Side-chain replacements in an antibody Fv directed at a ferredoxin domain

The site on the (2Fe-2S) ferredoxin domain-containing protein of Galactobacillus timonensis posed a mixed chemical problem. Acidic and basic side chains shared a helical face beside strands bearing nonpolar residues, so a binder had to accommodate both charges and a hydrophobic patch. Every structure and binding outcome described here was computed rather than measured.

Target sequence: MINVEICIGSACYVKGSSRIVEIMKEMVADHHWEDRVSLKGAFCMKACQAGMGLGVRVNGELLDGVTLENARSLVEAKVQELMV

Starting Fv: VH: QVQLVESGGGVVRPGRSLRLSCAASGFTGPVGEGNWVRQAPGKGLEWVAYISVEGDRKYYRDSVKGRFTISRDDSKNTLYLQMNSLRTEDTAVYYCARVVYTYNPPSGLFLDDIVWGLGTTVTVSS VL: DIVMTQSPLSLSVTPGEPASISCRSSQSLLHNGGNNYLDWYLQKPGHSPQLLIYLASKRASGVPDRFSGSGSGTEYTLKISRVEAEDVGVYYCMQTLERPRTFGQGTKLEIK

Structure prediction before any mutation:
Amino acid sequence: MINVEICIGSACYVKGSSRIVEIMKEMVADHHWEDRVSLKGAFCMKACQAGMGLGVRVNGELLDGVTLENARSLVEAKVQELMV
Amino acid sequence: QVQLVESGGGVVRPGRSLRLSCAASGFTGPVGEGNWVRQAPGKGLEWVAYISVEGDRKYYRDSVKGRFTISRDDSKNTLYLQMNSLRTEDTAVYYCARVVYTYNPPSGLFLDDIVWGLGTTVTVSS
Amino acid sequence: DIVMTQSPLSLSVTPGEPASISCRSSQSLLHNGGNNYLDWYLQKPGHSPQLLIYLASKRASGVPDRFSGSGSGTEYTLKISRVEAEDVGVYYCMQTLERPRTFGQGTKLEIK
Repeated sequence: MINVEICIGSACYVKGSSRIVEIMKEMVADHHWEDRVSLKGAFCMKACQAGMGLGVRVNGELLDGVTLENARSLVEAKVQELMV
Repeated sequence: QVQLVESGGGVVRPGRSLRLSCAASGFTGPVGEGNWVRQAPGKGLEWVAYISVEGDRKYYRDSVKGRFTISRDDSKNTLYLQMNSLRTEDTAVYYCARVVYTYNPPSGLFLDDIVWGLGTTVTVSS
Repeated sequence: DIVMTQSPLSLSVTPGEPASISCRSSQSLLHNGGNNYLDWYLQKPGHSPQLLIYLASKRASGVPDRFSGSGSGTEYTLKISRVEAEDVGVYYCMQTLERPRTFGQGTKLEIK
């Protein structure tokens, strides 16, 4: 099970993390990854406070530079790498 | 809670156009994928069109491809179906259906829900 | 397109008795040995469709536990353990494996 955690803190929410949830859900559905990828909310991702983009972790690794435009491709690439 | 309301249906002759709208209310922010599903009088459900969350992928049933265009305006939380070159076979109640996601604190997961509109009637007759 | 075939197309049930509806797909809805991509819907008279079961066997939120789904591959079953008056309507299966998504013909459930 690959864990994708999405920041649900209010600072991340203002920056668009709710939209990230929608994009990640569609990614999981498009790939039929329901049995392999878990989408969870998390608090206290320091990315928003540190200016590292939107708060997304994949198996505990905080991704750098996540935006609404690149979120799907960055997470897809990381998940596919972990599935090998 | 999210509510979907379709509008833009009516009675038109073959070859004409209609534009259906589906407005979402009771939710702040964008909703997920968009779908149009139709039901001819006395018949079953028929999926018609899909648009992705990002709006960059669209799929259509073969019988409407090239005539219908699905689109979305996330600033208005509205889904559209532009129906051109209408045929009598397009006569149906048209439903919009959208997926919404809700955070569930006990599980830490995002729960899926599919929300259907009330439908709008399109009648195409000579 | 994946063709979905339901049987029976009509069902008349005494209240309190069980009901069973079958759905067959023209190709397997099982993806890589994982999930079966089939949903069940109920459309009550005069209403929009409502989701009952997703991924063949998972109940949607708020759906009573008298509804259950089963099956794999090309054959799926919706069961109602004890039919109630509120269960009247048309039941549809729908494949969610690929687009275009396709429905079965519907099964009309009535109370005797």

Numbering is sequential along each chain. Binder residues are marked VH or VL, and unmarked residues belong to the target. Each round was compared with its parent, the best design up to that point.

1. The first replacement, VH Y103V, removed a CDR-H3 tyrosine that lay against target Ile8 and Gly41. Predicted affinity fell. The complex could not be modelled reliably, so the idea that valine was too short for this surface remained conjecture.

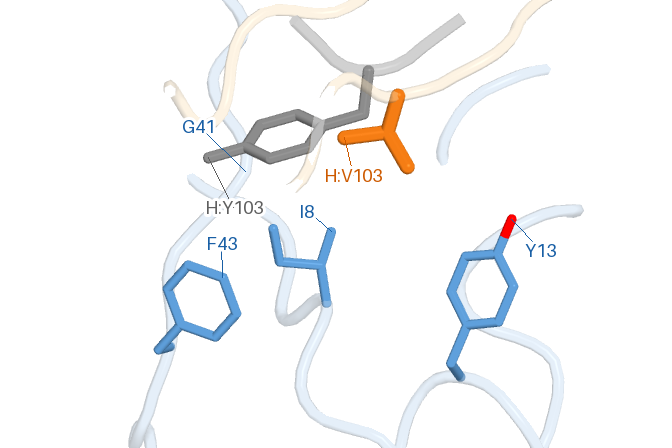
VH Y103V with target Ile8, Tyr13, Gly41 and Phe43; close-ups show the old side chain gray, the new one orange and target residues blue. Each close-up shows one of several predicted models, with close polar atoms joined by dashes; a bond that most other predictions lack is treated as absent in the text.

2. VH R57Y replaced a CDR-H2 arginine that formed salt bridges with Glu26 and Asp30, although it also lay near target Arg72. The change was predicted to be damaging. No dependable binding geometry emerged, plausibly because a neutral ring could not balance the two carboxylates.

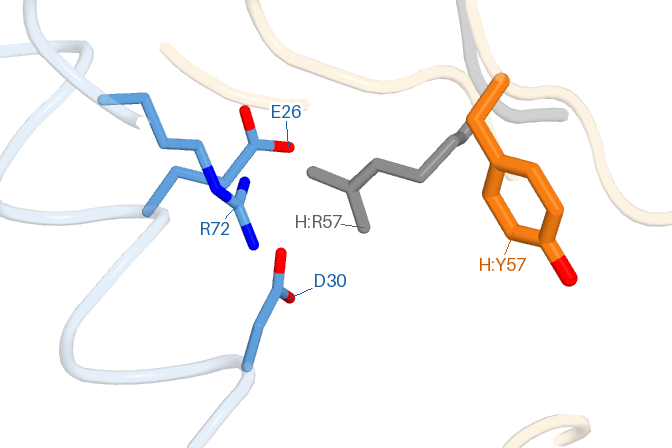
VH R57Y with target Glu26, Asp30 and Arg72.

3. VH E33R and VH V100I were made together. VH Glu33 in CDR-H1 sat near the similarly charged Glu26, while VH Val100 had no persistent target contact. Predicted affinity rose sharply, and this design became the parent. VH Arg33 rested against Glu26, whereas VH Ile100 found no steady partner. Relief of repulsion between acids was the likeliest explanation, though neither replacement was tested alone.

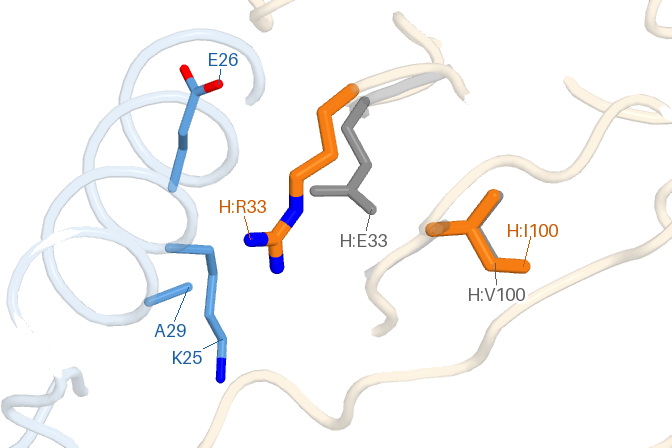
VH E33R and VH V100I with target Lys25, Glu26 and Ala29.

4. VH F110L was paired with VL Y37V. VH Phe110 covered Ile6, Ile8, Val21 and Leu39 through Gly41, while VL Tyr37 contacted and hydrogen-bonded to Glu34 and the His32 backbone. The pair was inferior by the score. The leucine lost Ile8, and the valine kept only a contact with His32. New hydrogen bonds elsewhere apparently did not compensate, but the cost could not be assigned to either replacement.

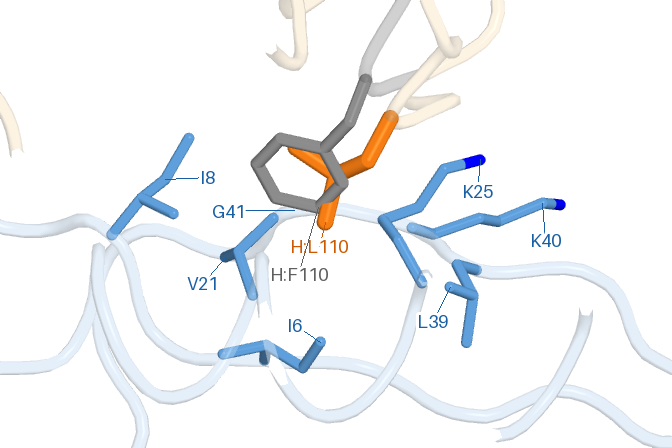
VH F110L with target Ile6, Ile8, Val21 and Leu39.

5. VH Y103L and VL H31L replaced rings that touched Ile8 and His32, respectively. Together they were predicted to be damaging. Both leucines kept those partners, but VH Val53 lost its backbone hydrogen bond to Arg19 and VH Phe110 lost Ile6, suggesting a shift in how the Fv sat.

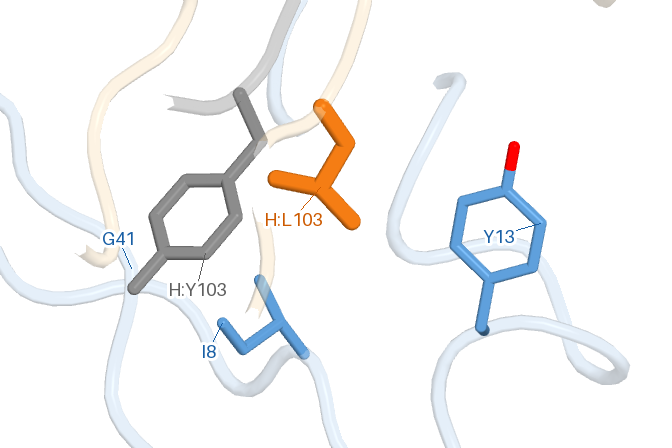
VH Y103L with target Ile8, Tyr13 and Gly41.

6. VH R33K exchanged the arginine resting on Glu26 for another cation. It was predicted to be tolerated, with no clear gain, and the parent was kept. Lysine only grazed Glu26, which suggested that charge mattered more here than close packing.

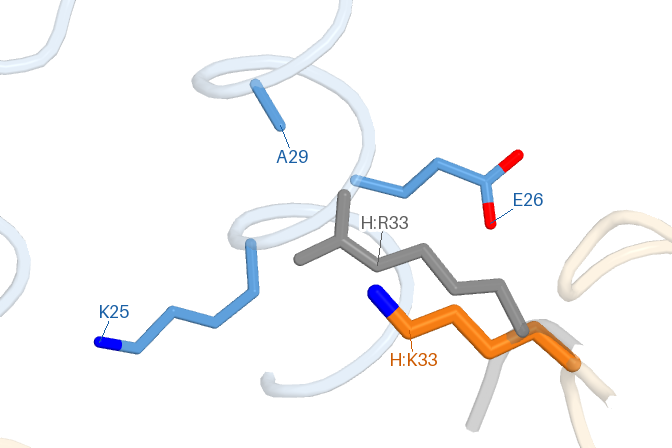
VH R33K with target Lys25, Glu26 and Ala29.

7. VL H31S altered the CDR-L1 histidine lying against target His32. Predicted affinity fell. Serine scarcely reached His32, and VH Glu54 now lay near the acidic Glu26. The histidine ring probably supplied a fit that the small side chain could not.

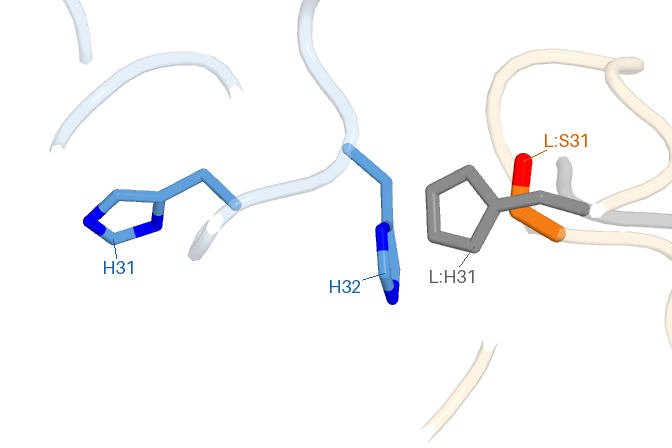
VL H31S with target His31 and His32.

8. VH V99T replaced a CDR-H3 valine in marginal contact with Glu22. It was predicted to be advantageous and was carried forward. Threonine hydrogen-bonded to Glu22, while VH Val53 regained Ile23 and VL Leu97 regained packing with His32, both lost in round 3. The hydroxyl probably gave the carboxylate a partner with little change in shape.

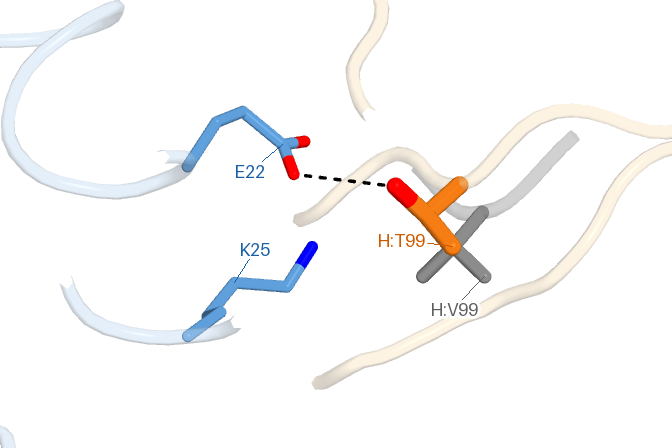
VH V99T with target Glu22 and Lys25.

9. VH T102I changed a CDR-H3 residue with no lasting target contact. Predicted affinity was essentially unchanged, and the parent stood. Isoleucine also stayed clear of the target, which probably explained the indifference, despite new backbone hydrogen bonds from VH Tyr101 and VH Phe110.

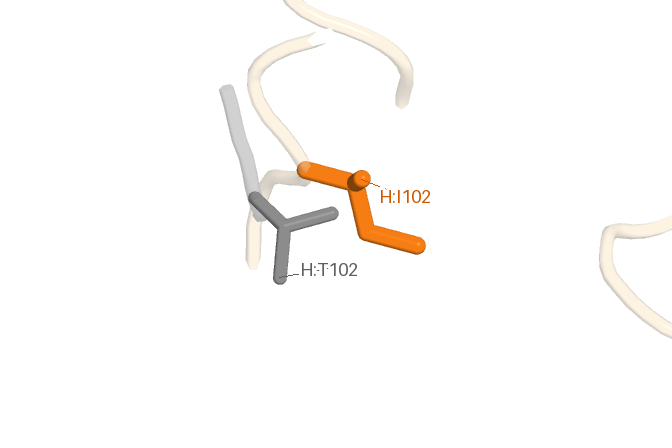
VH T102I, with no target residue near enough to draw.

10. VH Y103L was combined with VL G34R. The tyrosine lay on Ile8, and the glycine just brushed Asp35. The combination was predicted to be tolerated but was not adopted. VL Arg34 formed a salt bridge with Asp35, hydrogen-bonded to its backbone and touched Arg36, while VH Leu103 hardly reached Ile8 or Gly41. A gain at one site may have cancelled a loss at the other.

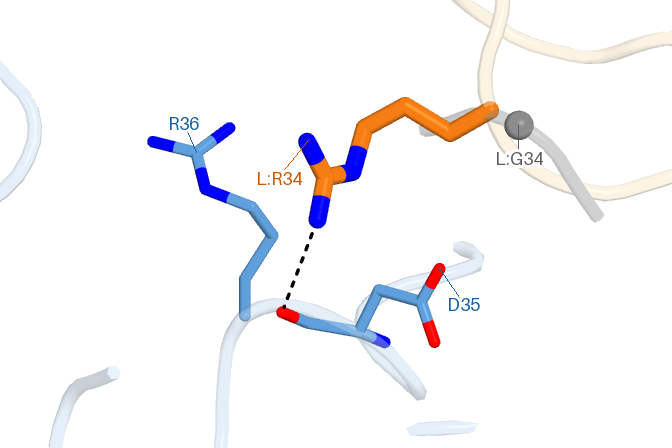
VL G34R with target Asp35 and Arg36.

11. VH E54Y replaced a CDR-H2 glutamate that leaned on Ile23. By the score, the variant was inferior. Tyrosine kept Ile23, reached Leu68, Glu69 and Arg72, and hydrogen-bonded to the Leu68 backbone. However, VH Thr99 lost its bond to Glu22 and VH Pro30 left Ser18, so the added surface seemed to come at the expense of more useful contacts.

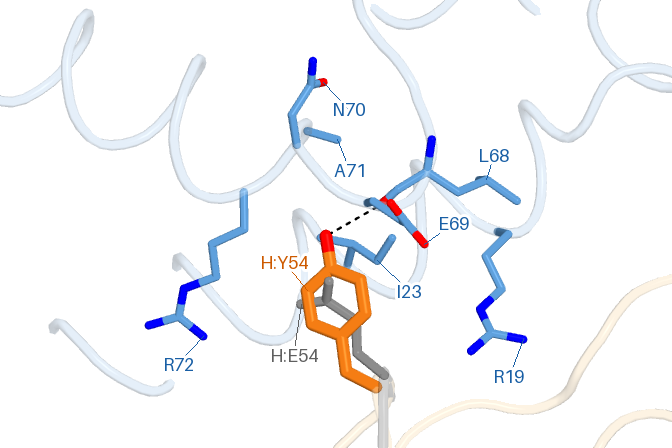
VH E54Y with target Ile23, Leu68, Glu69 and Arg72.

12. VH R33W removed the arginine that touched Glu26 but also lay near the positive Lys25. Predicted affinity fell. Tryptophan lay against both residues, and VL Leu97 lost its packing with His32. Because lysine had served with little contact, the missing positive charge beside Glu26 was a likely cause, though bulk may have contributed.

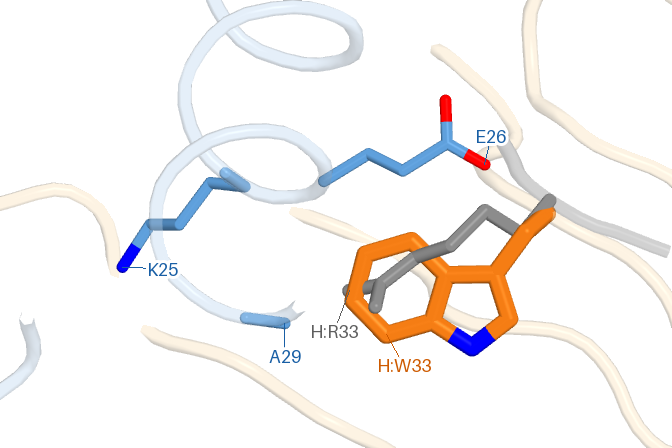
VH R33W with target Lys25, Glu26 and Ala29.

13. VH F110W enlarged the ring covering the patch around Ile6, Ile8, Val21 and Leu39. The replacement was predicted to be damaging. Tryptophan kept the same partners and added a backbone hydrogen bond to Lys25, but contacts with Ser18 and Ile23 disappeared, as did the bond from VH Thr99 to Glu22. The larger ring may have unsettled the fit along the helix.

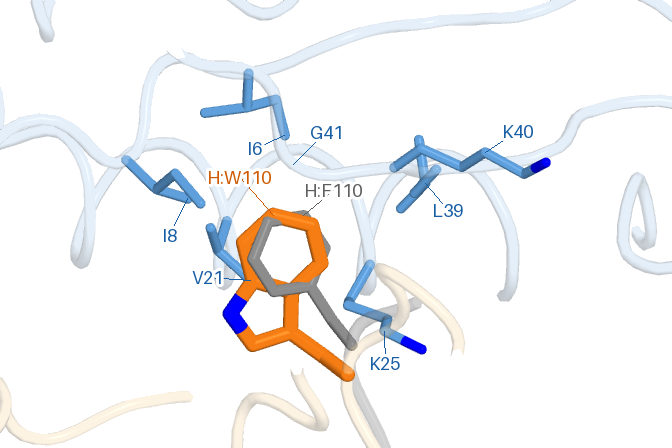
VH F110W with target Ile6, Ile8, Val21 and Leu39.

14. VH G32K added a side chain where a CDR-H1 glycine had only skimmed Glu22. Predicted affinity fell steeply. Lysine contacted Glu22 but also brought its charge against Arg19. VH Pro30 lost Ser18 and Arg19, and VH Val53 lost its backbone bond to Arg19, consistent with both crowding and repulsion.

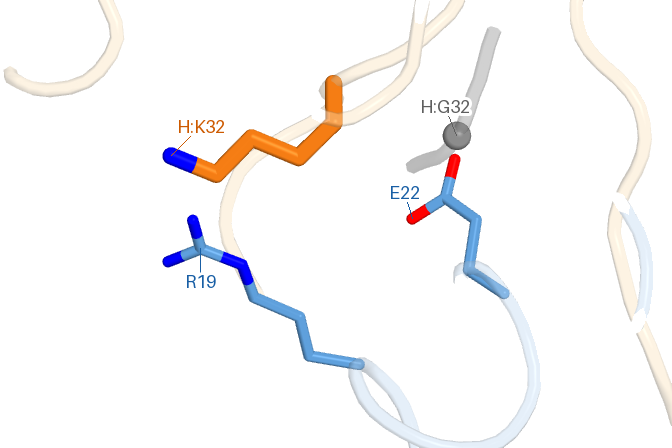
VH G32K with target Arg19 and Glu22, the old binder overlaid on the new pose.

15. VH T99Q lengthened the polar side chain that hydrogen-bonded to Glu22. The result was inferior to the parent by the score. Glutamine made no stable target contact, and packing was lost between VH Val53 and Ile23 and between VH Tyr101 and Lys25. Polarity apparently helped only with suitable geometry.

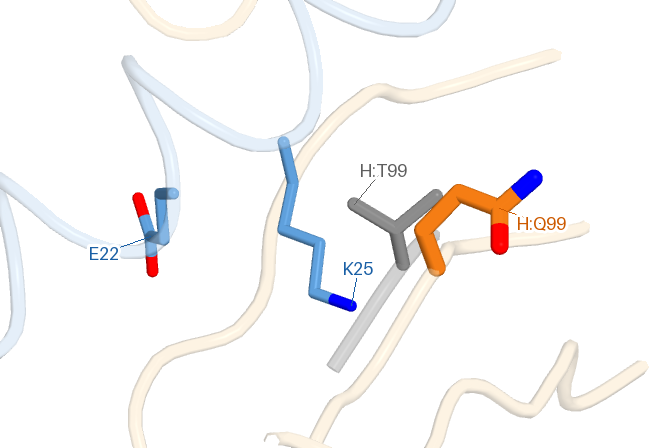
VH T99Q with target Glu22 and Lys25.

The best design was that of round 8, carrying VH E33R, V99T and V100I. It was far superior to the starting Fv by the score, and its interface was predicted with moderate confidence.

Final Fv: VH: QVQLVESGGGVVRPGRSLRLSCAASGFTGPVGRGNWVRQAPGKGLEWVAYISVEGDRKYYRDSVKGRFTISRDDSKNTLYLQMNSLRTEDTAVYYCARTIYTYNPPSGLFLDDIVWGLGTTVTVSS VL: DIVMTQSPLSLSVTPGEPASISCRSSQSLLHNGGNNYLDWYLQKPGHSPQLLIYLASKRASGVPDRFSGSGSGTEYTLKISRVEAEDVGVYYCMQTLERPRTFGQGTKLEIK

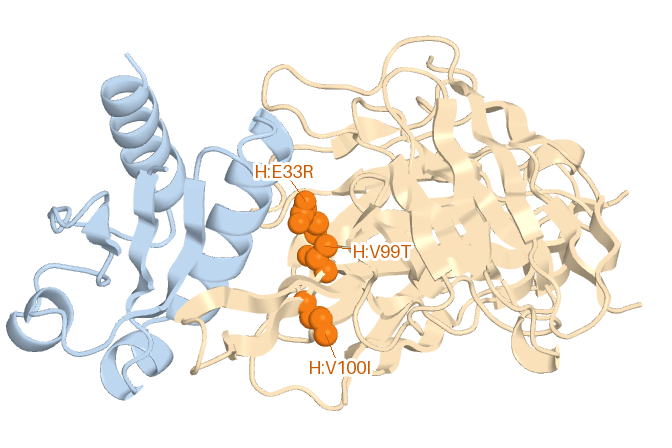
The final complex, with the target pale blue, the binder pale orange and side chains that differ from the start as orange spheres.

Overall, the predictions favored cations at VH 33 and VH 57, facing the acidic stretch of Glu26 and Asp30, and a compact hydroxyl at VH 99 for Glu22. On the nonpolar patch they preferred phenylalanine at VH 110, with tyrosine at VH 103 beside Ile8. Around His32 and Glu34 they favored VL His31 and, less certainly, VL Tyr37. They argued against a long cation at VH 32 near Arg19, aromatic replacements at VH 33, 54 and 57, a larger ring at VH 110, and small side chains at VH 103 or VL 31. Matching local charge and size generally served better in these models than adding contact area.